# Binding an HPt Domain: Greasy Contacts Among Charges

The target is an HPt domain-containing protein from Desulfovibrionales; HPt domains carry phosphoryl groups between signalling proteins on a histidine. The binder is a 73-residue minibinder. Structures and binding changes alike are computed, taken from how a structure prediction model judges each variant's interface, and nothing here is measured.

Target: MTDPADTRPPINEAWLTRMRSTKPEFLAKLFEVFLEDEPRRITALGDAVCRADLEMVRYLAHSIKGAAATLGMERLCDASRELEHAAKDGQAEALAVQYTQVLGEMEAVFEVMRG

Starting binder: SLLDEAFELVDEAIAGANEEDRALLLDIKAIIEQVRAVREESGDNDDPPSQETANRILTLSIEQAKEMIAENQ

Co-folded model of the target and the binder:
């Protein structure tokens, strides 16, 4: 979703606030798993987009969608779903734009985790 | 299944929890629901390694619920 009026935070804010106040060590473990896996996956996704490897784009977008769904990352999850669907439907011309959206939402999530 | 076990455990934890812990356990339950929804949307033909990260998050969530049950003794 690239709508500038989309005001949803990168990570569900009420959830994040509760986790930070009640179980910060659990939150840290969840973020560690995400930060361990997703930078490499987003890099591999970009490479697949450059090659127009539709099956690999579908596979990697699906993986990001699953991880994003578990941690309340609605914008990243939506962007990943759109890219997955474009790859499944053979829409090679849409991949670069949709990848840019996934990358931007992933970076927004990383900013929240640092922060 | 891991999902079925997770739901059973979290519901047990909720039943024994104080108000603050119950809110957190509902957040954990929502994690489990999201994993189920994504798997149902994608079908059963997906490569299991594609969901490894989500499954590790689920495992950590289950461990957290177990700790909260133990703390409520």
């Amino acid at each position: 979703m690239t709508d500038p009026a989309d005001t949803r935070p990168p990570i569900n804010e009420a959830w994040l606030t509760r986790m930070r106040s009640t179980k910060p060590e659990f939150l840290a473990k969840l973020f560690e798993v995400f930060l361990e896996d997703e930078p490499r996956r987003i890099t591999a996704l970009g490479d697949a987009v450059c090659r127009a490897d539709l099956e690999m784009v579908r596979y990697l977008a699906h993986s990001i969608k699953g991880a994003a769904a578990t941690l309340g990352m609605e914008r990243l999850c939506d962007a990943s779903r759109e890219l997955e669907h474009a790859a499944k439907d053979g829409q090679a011309e849409a991949l670069a734009v949709q990848y840019t959206q996934v990358l931007g939402e992933m970076e927004a999530v990383f900013e929240v985790m640092r922060g | 299944s891991l999902l079925d076990e997770a739901f059973e455990l979290v519901d047990e934890a909720i039943a024994g929890a104080n108000e603050e812990d119950r809110a957190l356990l509902l957040d954990i339950k929502a994690i489990i629901e999201q994993v189920r929804a994504v798997r149902e949307e994608s079908g059963d033909n997906d490569d299991p390694p594609s969901q490894e990260t989500a499954n590790r998050i689920l495992t950590l969530s289950i461990e957290q619920a177990k700790e909260m049950i133990a703390e409520n003794q």

The site is mostly helical and chemically mixed. Target residues Trp15, Phe26, Leu30, Val33 and Leu71 offer greasy surface, while Arg18, Lys23, Lys65 and Arg81 bring positive charge and Asp37 and Glu38 negative charge. A binder has to cover the first group without leaving the second unanswered. At the start, binder helix 2 and helix 3 do most of this work, and the loop between them reaches target Tyr59, His62 and Ser63.

Each variant is compared with the parent sequence, the best design so far.

## Q64H

Tell me plainly whether Q64H, on binder helix 3, helps or harms the binder's binding.

Prediction: Neither, really; computed binding stays about level, and the parent sequence keeps Gln64. Gln64 packs against target Lys23 and Phe26, and so does His64. An inference is that one polar side chain able to lie against both residues does much the same job as another. Elsewhere, binder Glu71 loses its salt bridge with Lys23, while Ala23 and Leu24 gain contact with Arg18.

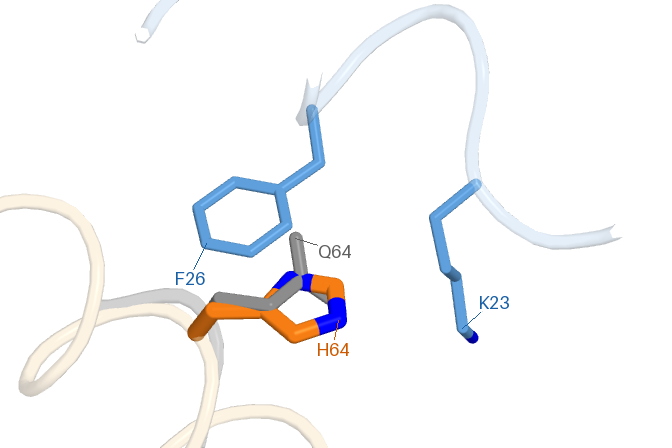
Q64H beside target Lys23 and Phe26, with the old side chain gray, the new one orange and the target's residues blue. Here and below, any dashes link polar atoms that lie close in one sampled model; a bond that most other predictions lack is treated as absent in the text.

## I32F and R56K

Thinking about I32F on helix 2 and R56K on helix 3 for the binder. Worth it?

Prediction: Probably, yes. A plain gain in binding is predicted, and both substitutions join the parent sequence. Position 32 has no steady target contact before or after. Arg56 packs on target Val33 and forms salt bridges with Glu36 and Asp37; Lys56 keeps Val33 and Asp37 but gives up Glu36. These contacts don't explain the gain, and nothing here separates the two substitutions.

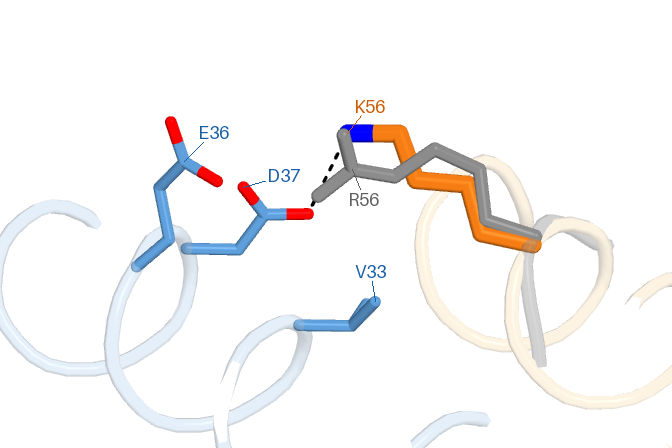
R56K beside target Val33, Glu36 and Asp37.

## L58R

Does L58R, on helix 3, reduce the binder's affinity for the target?

Prediction: Yes, by a large margin, so Leu58 stays. Leu58 makes no steady target contact in the parent sequence. The variant's placement on the target is too uncertain for its contacts to be read. It may be that a long, charged side chain is poorly tolerated where a greasy one sat.

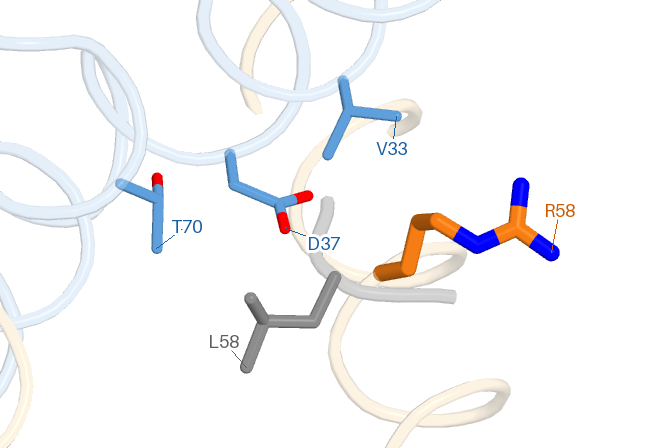
L58R near target Val33, Asp37 and Thr70, with the variant laid onto the earlier design's pose.

## V35M, V38M, I57N and Q64I

Tell me plainly whether V35M and V38M on helix 2, with I57N and Q64I on helix 3, help or harm the binder's binding.

Prediction: They harm it, and the parent sequence stands. Met35 packs on target Thr70 more firmly than Val35 did, and Met38 reaches Cys77 where Val38 only brushed Ala69. Ile64 keeps Phe26 and adds Lys23. Asn57 keeps Leu30 and Thr70 and gains a hydrogen bond to Thr70, but loses Leu71. Putting a polar side chain in greasy Ile57's place may be a cost, though four changes made together can't prove it.

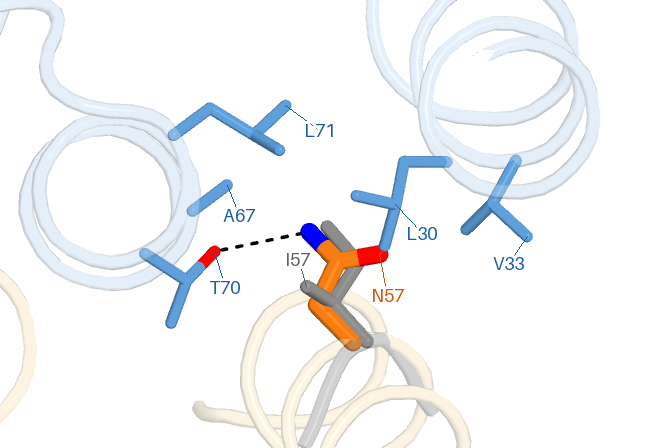
I57N beside target Leu30, Val33, Ala67, Thr70 and Leu71.

## E41W

Thinking about E41W, on helix 2, for the binder. Worth it?

Prediction: Not for binding; no real change is expected, and Glu41 stays. Glu41 forms a salt bridge with target Lys65. Trp41 gives that up and packs on Lys65 and Ala69 instead. The position seems to tolerate a large aromatic in place of a charge. Binder Ile31 also loses Thr70, and Thr53 loses its packing on Asp37.

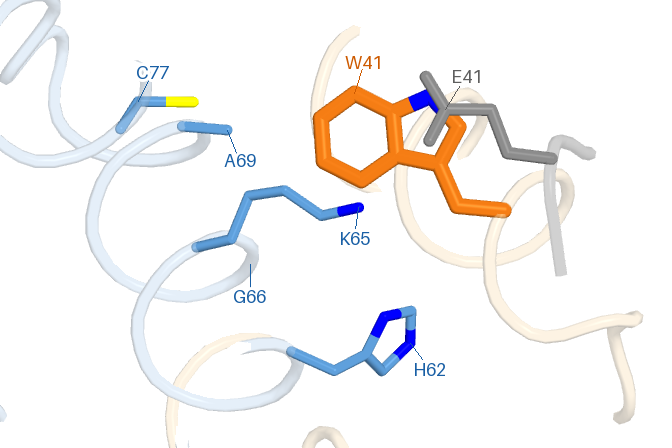
E41W near target His62, Lys65, Gly66, Ala69 and Cys77, with the old binder laid onto the new pose.

## E41M, A54R, K56E and L58V

Do E41M on helix 2 and A54R, K56E and L58V on helix 3 reduce the binder's affinity for the target?

Prediction: Yes, they reduce it greatly, and none is kept. In the parent sequence, Glu41 pairs with target Lys65, Ala54 lightly touches Gly66, Ala67 and Thr70, and Lys56 packs on Val33 and pairs with Asp37; Leu58 has no steady contact. The variant has no reliable placement, so its new contacts are unknown. One likely problem is Glu56, which would bring negative charge towards Asp37, but the four are not separated.

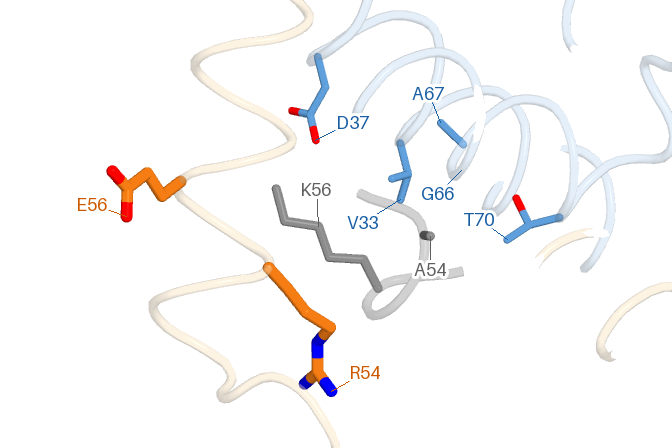
A54R and K56E near target Val33, Asp37, Gly66, Ala67 and Thr70, with the variant laid onto the earlier design's pose.

## D27E, S50I, A54T and L60F

Tell me plainly whether D27E on helix 2, S50I in the loop, and A54T and L60F on helix 3 help or harm the binder's binding.

Prediction: They harm it badly, and the parent sequence is unchanged. Glu27 keeps Trp15 and the salt bridge with target Arg18. Thr54 touches its neighbours as lightly as Ala54 did. Phe60 holds Lys29 but trades Leu30 for Val33. Ile50 packs on Tyr59, His62 and Ser63, yet the hydrogen bonds from the backbone of residue 50 to Tyr59 and Ser63 are gone. Losing them may contribute, though the set can't single out a cause.

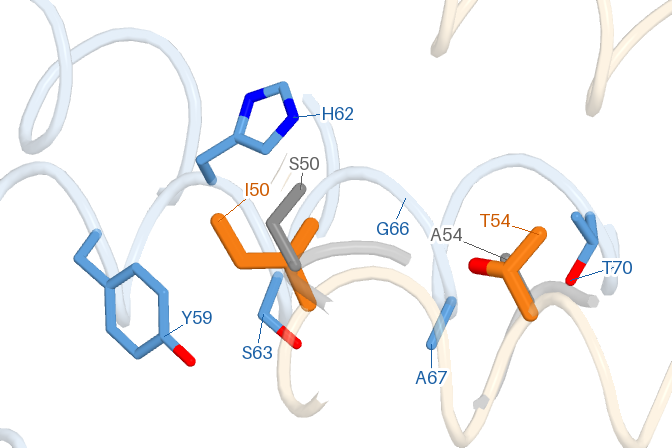
S50I and A54T beside target Tyr59, His62, Ser63, Gly66, Ala67 and Thr70.

## K56R and M68E

Thinking about K56R and M68E, both on helix 3, for the binder. Worth it?

Prediction: Probably not; binding is predicted to fall, and Lys56 and Met68 stay. Arg56 keeps target Val33 and Asp37 and adds a salt bridge with Glu36. Glu68 forms a salt bridge with Lys23, which Met68 only grazed. Binder Ile57 loses Leu30. The extra charge pairs would suggest a gain, so the contacts don't account for the fall.

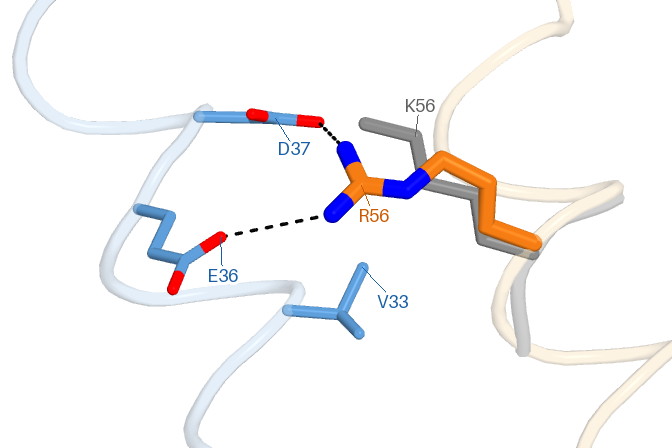
K56R beside target Val33, Glu36 and Asp37.

## I31F, D46E, Q51F and L60P

Do I31F on helix 2, D46E and Q51F in the loop, and L60P on helix 3 reduce the binder's affinity for the target?

Prediction: Yes, they reduce it greatly, and none is carried forward. The whole binder shifts on the target. Phe31 packs on Leu71 rather than Thr70, and position 46 stays without contact. Phe51 loses the hydrogen bond to the backbone of His62, and Pro60 loses Lys29 and Leu30. Proline tends to disrupt helices, which may matter at position 60, but the shared blame can't be divided.

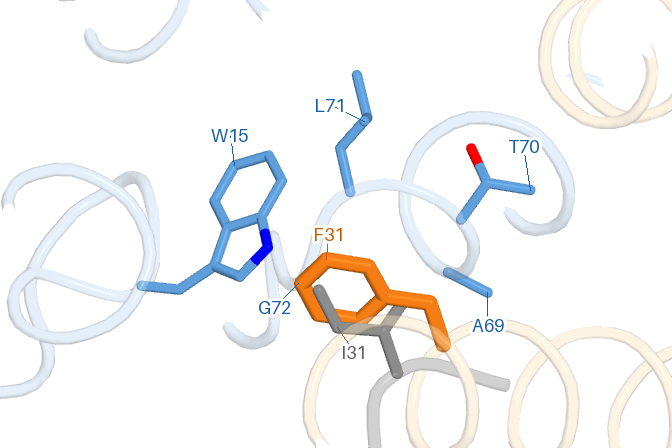
I31F near target Trp15, Ala69, Thr70, Leu71 and Gly72.

## Q34H, P48D, S61F and Q64H

Tell me plainly whether Q34H on helix 2, P48D in the loop, and S61F and Q64H on helix 3 help or harm the binder's binding.

Prediction: They help, and all four join the parent sequence. His34 packs on target Ala69 and Cys77, where Gln34 barely reached Ala69. Ser61 only brushed Phe26 and Leu30; Phe61 packs on both, and on Trp15 and Leu71. His64 keeps Phe26 and adds Lys23, while Asp48 touches nothing steadily. A large greasy side chain at 61 suits these greasy neighbours, a plausible reason but not an isolated one.

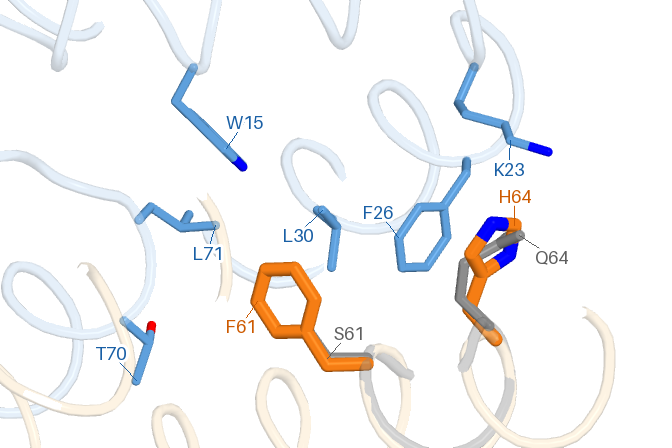
S61F and Q64H beside target Trp15, Lys23, Phe26, Leu30, Thr70 and Leu71.

## E41P

Thinking about E41P, on helix 2, for the binder. Worth it?

Prediction: Not for binding; it is expected to stay about the same, and Glu41 remains. In this parent sequence Glu41 only grazes target Arg81 and His85, and Pro41 has no steady contact. There was probably little to lose. Binder Ser42 does lose its hydrogen bond to Lys65, and Phe61 its contact with Leu71.

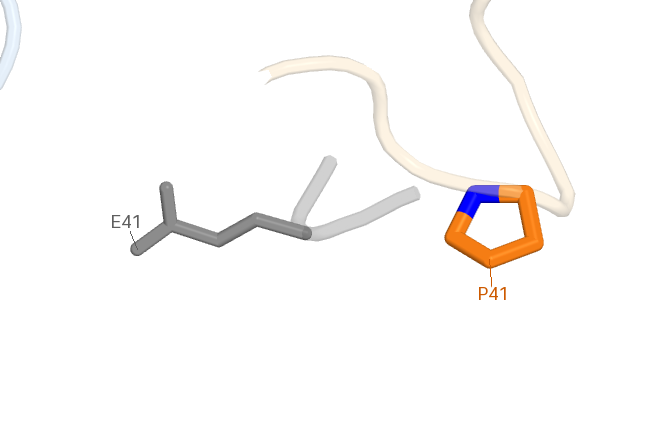
E41P, with the old binder laid onto the new pose and no target residue close enough to be drawn.

## H34S, D44N, S50A and A54D

Do H34S on helix 2, D44N and S50A in the loop, and A54D on helix 3 reduce the binder's affinity for the target?

Prediction: Yes, they reduce it, and the parent sequence stays. Ser34 loses target Ala69 and Cys77, perhaps because it is too small to replace histidine. Asn44 loses both the hydrogen bond and the packing that Asp44 had with His62. Ala50 still packs on Tyr59 and Ser63, but its backbone keeps only the hydrogen bond to Ser63. Asp54 packs on Gly66. Which loss matters most is unresolved.

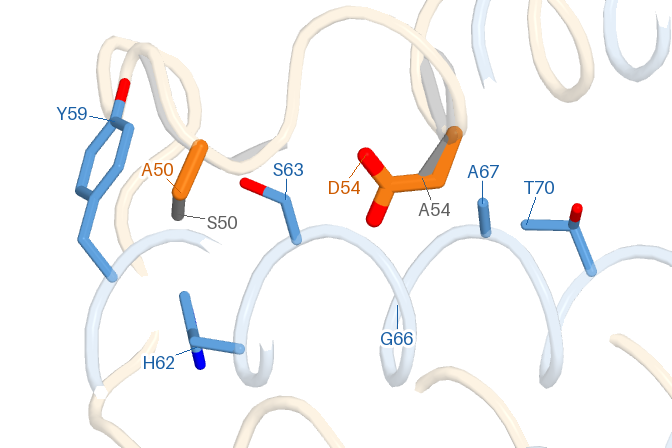
S50A and A54D beside target Tyr59, His62, Ser63, Gly66, Ala67 and Thr70.

## A65L

Tell me plainly whether A65L, on helix 3, helps or harms the binder's binding.

Prediction: It helps, and Leu65 joins the parent sequence. The gain belongs to this single substitution, yet neither Ala65 nor Leu65 has a steady target contact, and binder Phe61 even loses Leu71. The contacts leave the improvement unexplained.

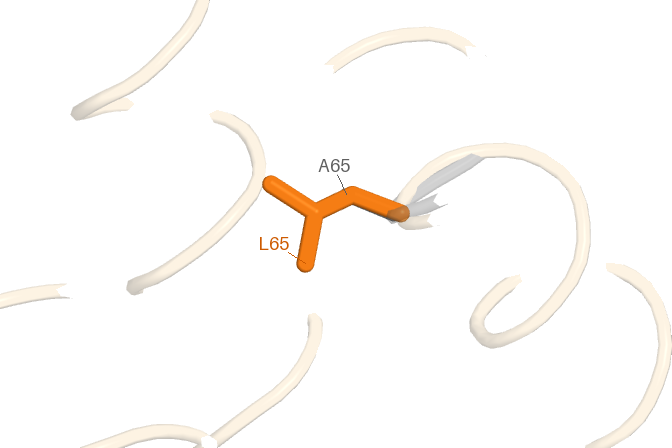
A65L, with no target residue close enough to be drawn.

## D27K

Thinking about D27K, on helix 2, for the binder. Worth it?

Prediction: Not for binding; no real change is expected, and Asp27 stays. Asp27 packs on target Trp15 and forms a salt bridge with Arg18. Lys27 loses that bridge, as its positive charge must, but keeps Trp15 and adds Ala14. The retained packing may offset the lost charge pair.

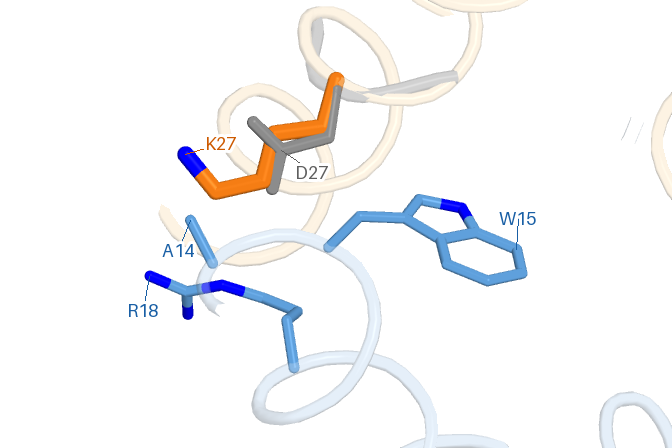
D27K beside target Ala14, Trp15 and Arg18.

## D27E, I31Y, H34F and S42L

Do D27E, I31Y, H34F and S42L, all on helix 2, reduce the binder's affinity for the target?

Prediction: Yes, they reduce it, and none is kept. Glu27 preserves both of Asp27's contacts. Tyr31 keeps target Trp15 and Thr70 and adds Leu71 and Gly72; Phe34 keeps Ala69 and Cys77 and adds Gly72 and Glu74. Leu42 packs on His62 and Lys65 but loses Ser42's hydrogen bond to Lys65. Most of these contacts grow, so they don't explain the fall.

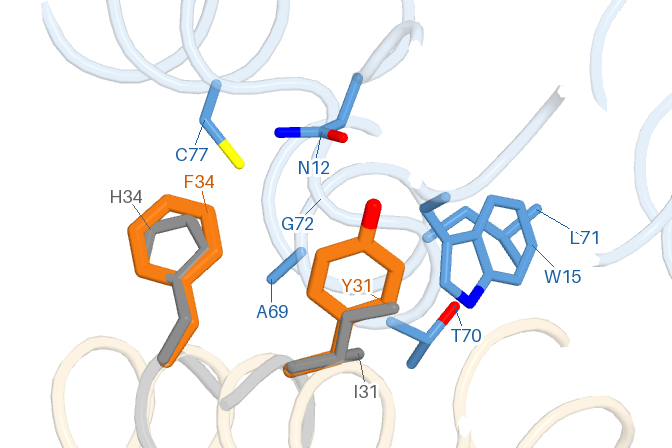
I31Y and H34F near target Asn12, Trp15, Ala69, Thr70, Leu71, Gly72 and Cys77.

## S50A and F61L

Tell me plainly whether S50A in the loop and F61L on helix 3 help or harm the binder's binding.

Prediction: Neither, really; the pair is computed to be about level, and the parent sequence keeps Ser50 and Phe61. Ala50 retains the packing on target Tyr59 and the backbone hydrogen bonds to Tyr59 and Ser63. Leu61 holds Phe26 and Leu30 but loses Trp15. Leucine is still greasy, which may be enough here.

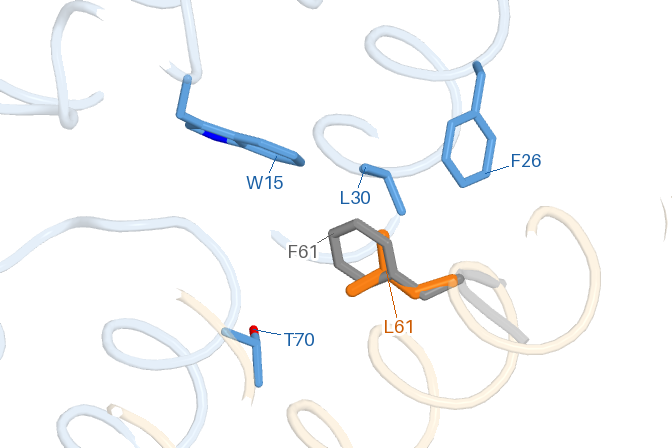
F61L beside target Trp15, Phe26, Leu30 and Thr70.

## I57L

Thinking about I57L, on helix 3, for the binder. Worth it?

Prediction: Not for binding; no real change is expected, and Ile57 stays. Ile57 packs on target Val33, Thr70 and Leu71. Leu57 keeps all three and adds Leu30. The two side chains are alike in size and greasiness, which probably explains the tie.

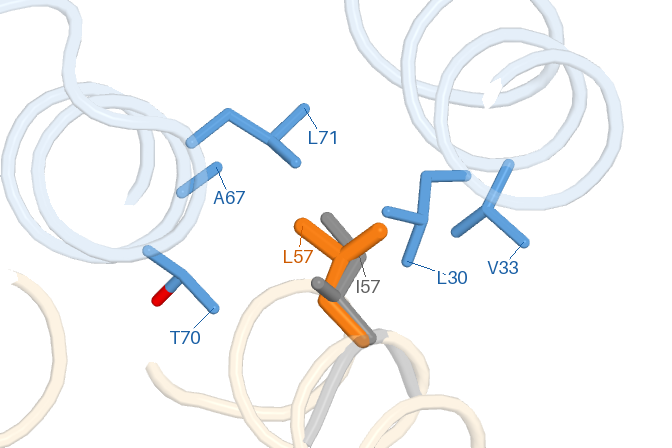
I57L beside target Leu30, Val33, Ala67, Thr70 and Leu71.

## S50A, T53V, I57R and F61Y

Do S50A in the loop and T53V, I57R and F61Y on helix 3 reduce the binder's affinity for the target?

Prediction: Yes, they reduce it, and the parent sequence stands. Ala50 loses its backbone hydrogen bond to target Tyr59. Val53 loses Thr53's hydrogen bonds to Asp37 and Arg41. Arg57 gains salt bridges with Asp37 and Glu38 but loses Val33 and Leu71. Tyr61 loses Trp15 and gains a hydrogen bond to the backbone of Thr70. The new polar contacts may not repay the lost ones, though no single change can be blamed.

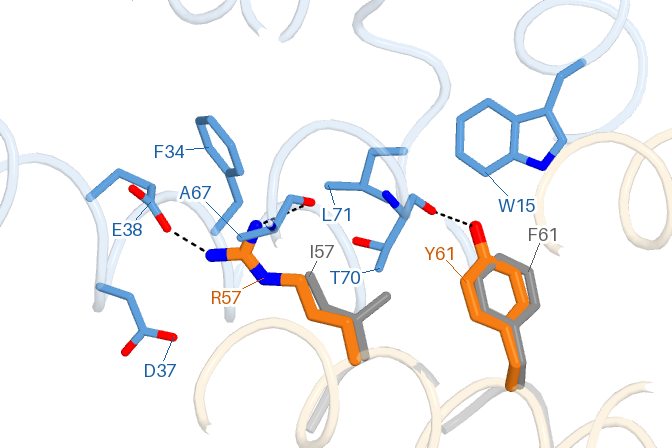
I57R and F61Y near target Trp15, Phe34, Asp37, Glu38, Ala67, Thr70 and Leu71.

## The best design

The best design is the parent sequence completed by A65L, carrying I32F, Q34H, R56K, P48D, S61F, Q64H and A65L. It is predicted to bind far better than the starting binder.

Final binder: SLLDEAFELVDEAIAGANEEDRALLLDIKAIFEHVRAVREESGDNDDDPSQETANKILTLFIEHLKEMIAENQ

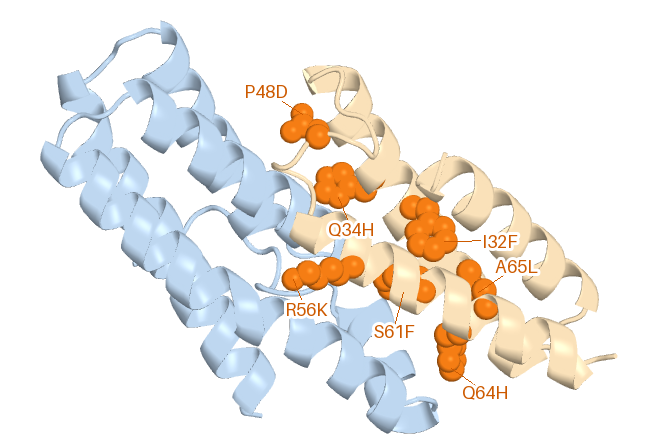
The whole final complex, with the target pale blue, the binder pale orange and the side chains that differ from the start as orange spheres.

## What this target wants from a binder

The predictions favor a greasy face on binder helix 3. Position 57 wants isoleucine or leucine against target Val33, Thr70 and Leu71; both variants with a polar or charged residue there fall, though in mixed sets. Position 61 suits a large greasy side chain over Phe26 and Leu30, and leucine appears to serve about as well as phenylalanine. Leucine at 58 should not become arginine. Leucine at 60 covers Lys29 and Leu30, and the sets that replace it with phenylalanine or proline do far worse.

Around that face, polar groups answer the target's charges. Lysine at 56 pairs with Asp37, while glutamate there is a poor bet on charge grounds. Threonine at 53 bonds to Asp37 and Arg41, and histidine at 34 covers Ala69 and Cys77. In the loop, the backbone at 50 matters more clearly than its side chain: alanine is tolerated when both hydrogen bonds, to Tyr59 and Ser63, survive, and every set that loses one or both is predicted to be weaker.

Positions 27 and 41 are more forgiving, since losing a salt bridge at either leaves predicted binding about level. Avoid trading greasy contact for new charge pairs, and don't count contacts as proof: some variants gain them and still fall, while A65L improves the prediction without touching the target.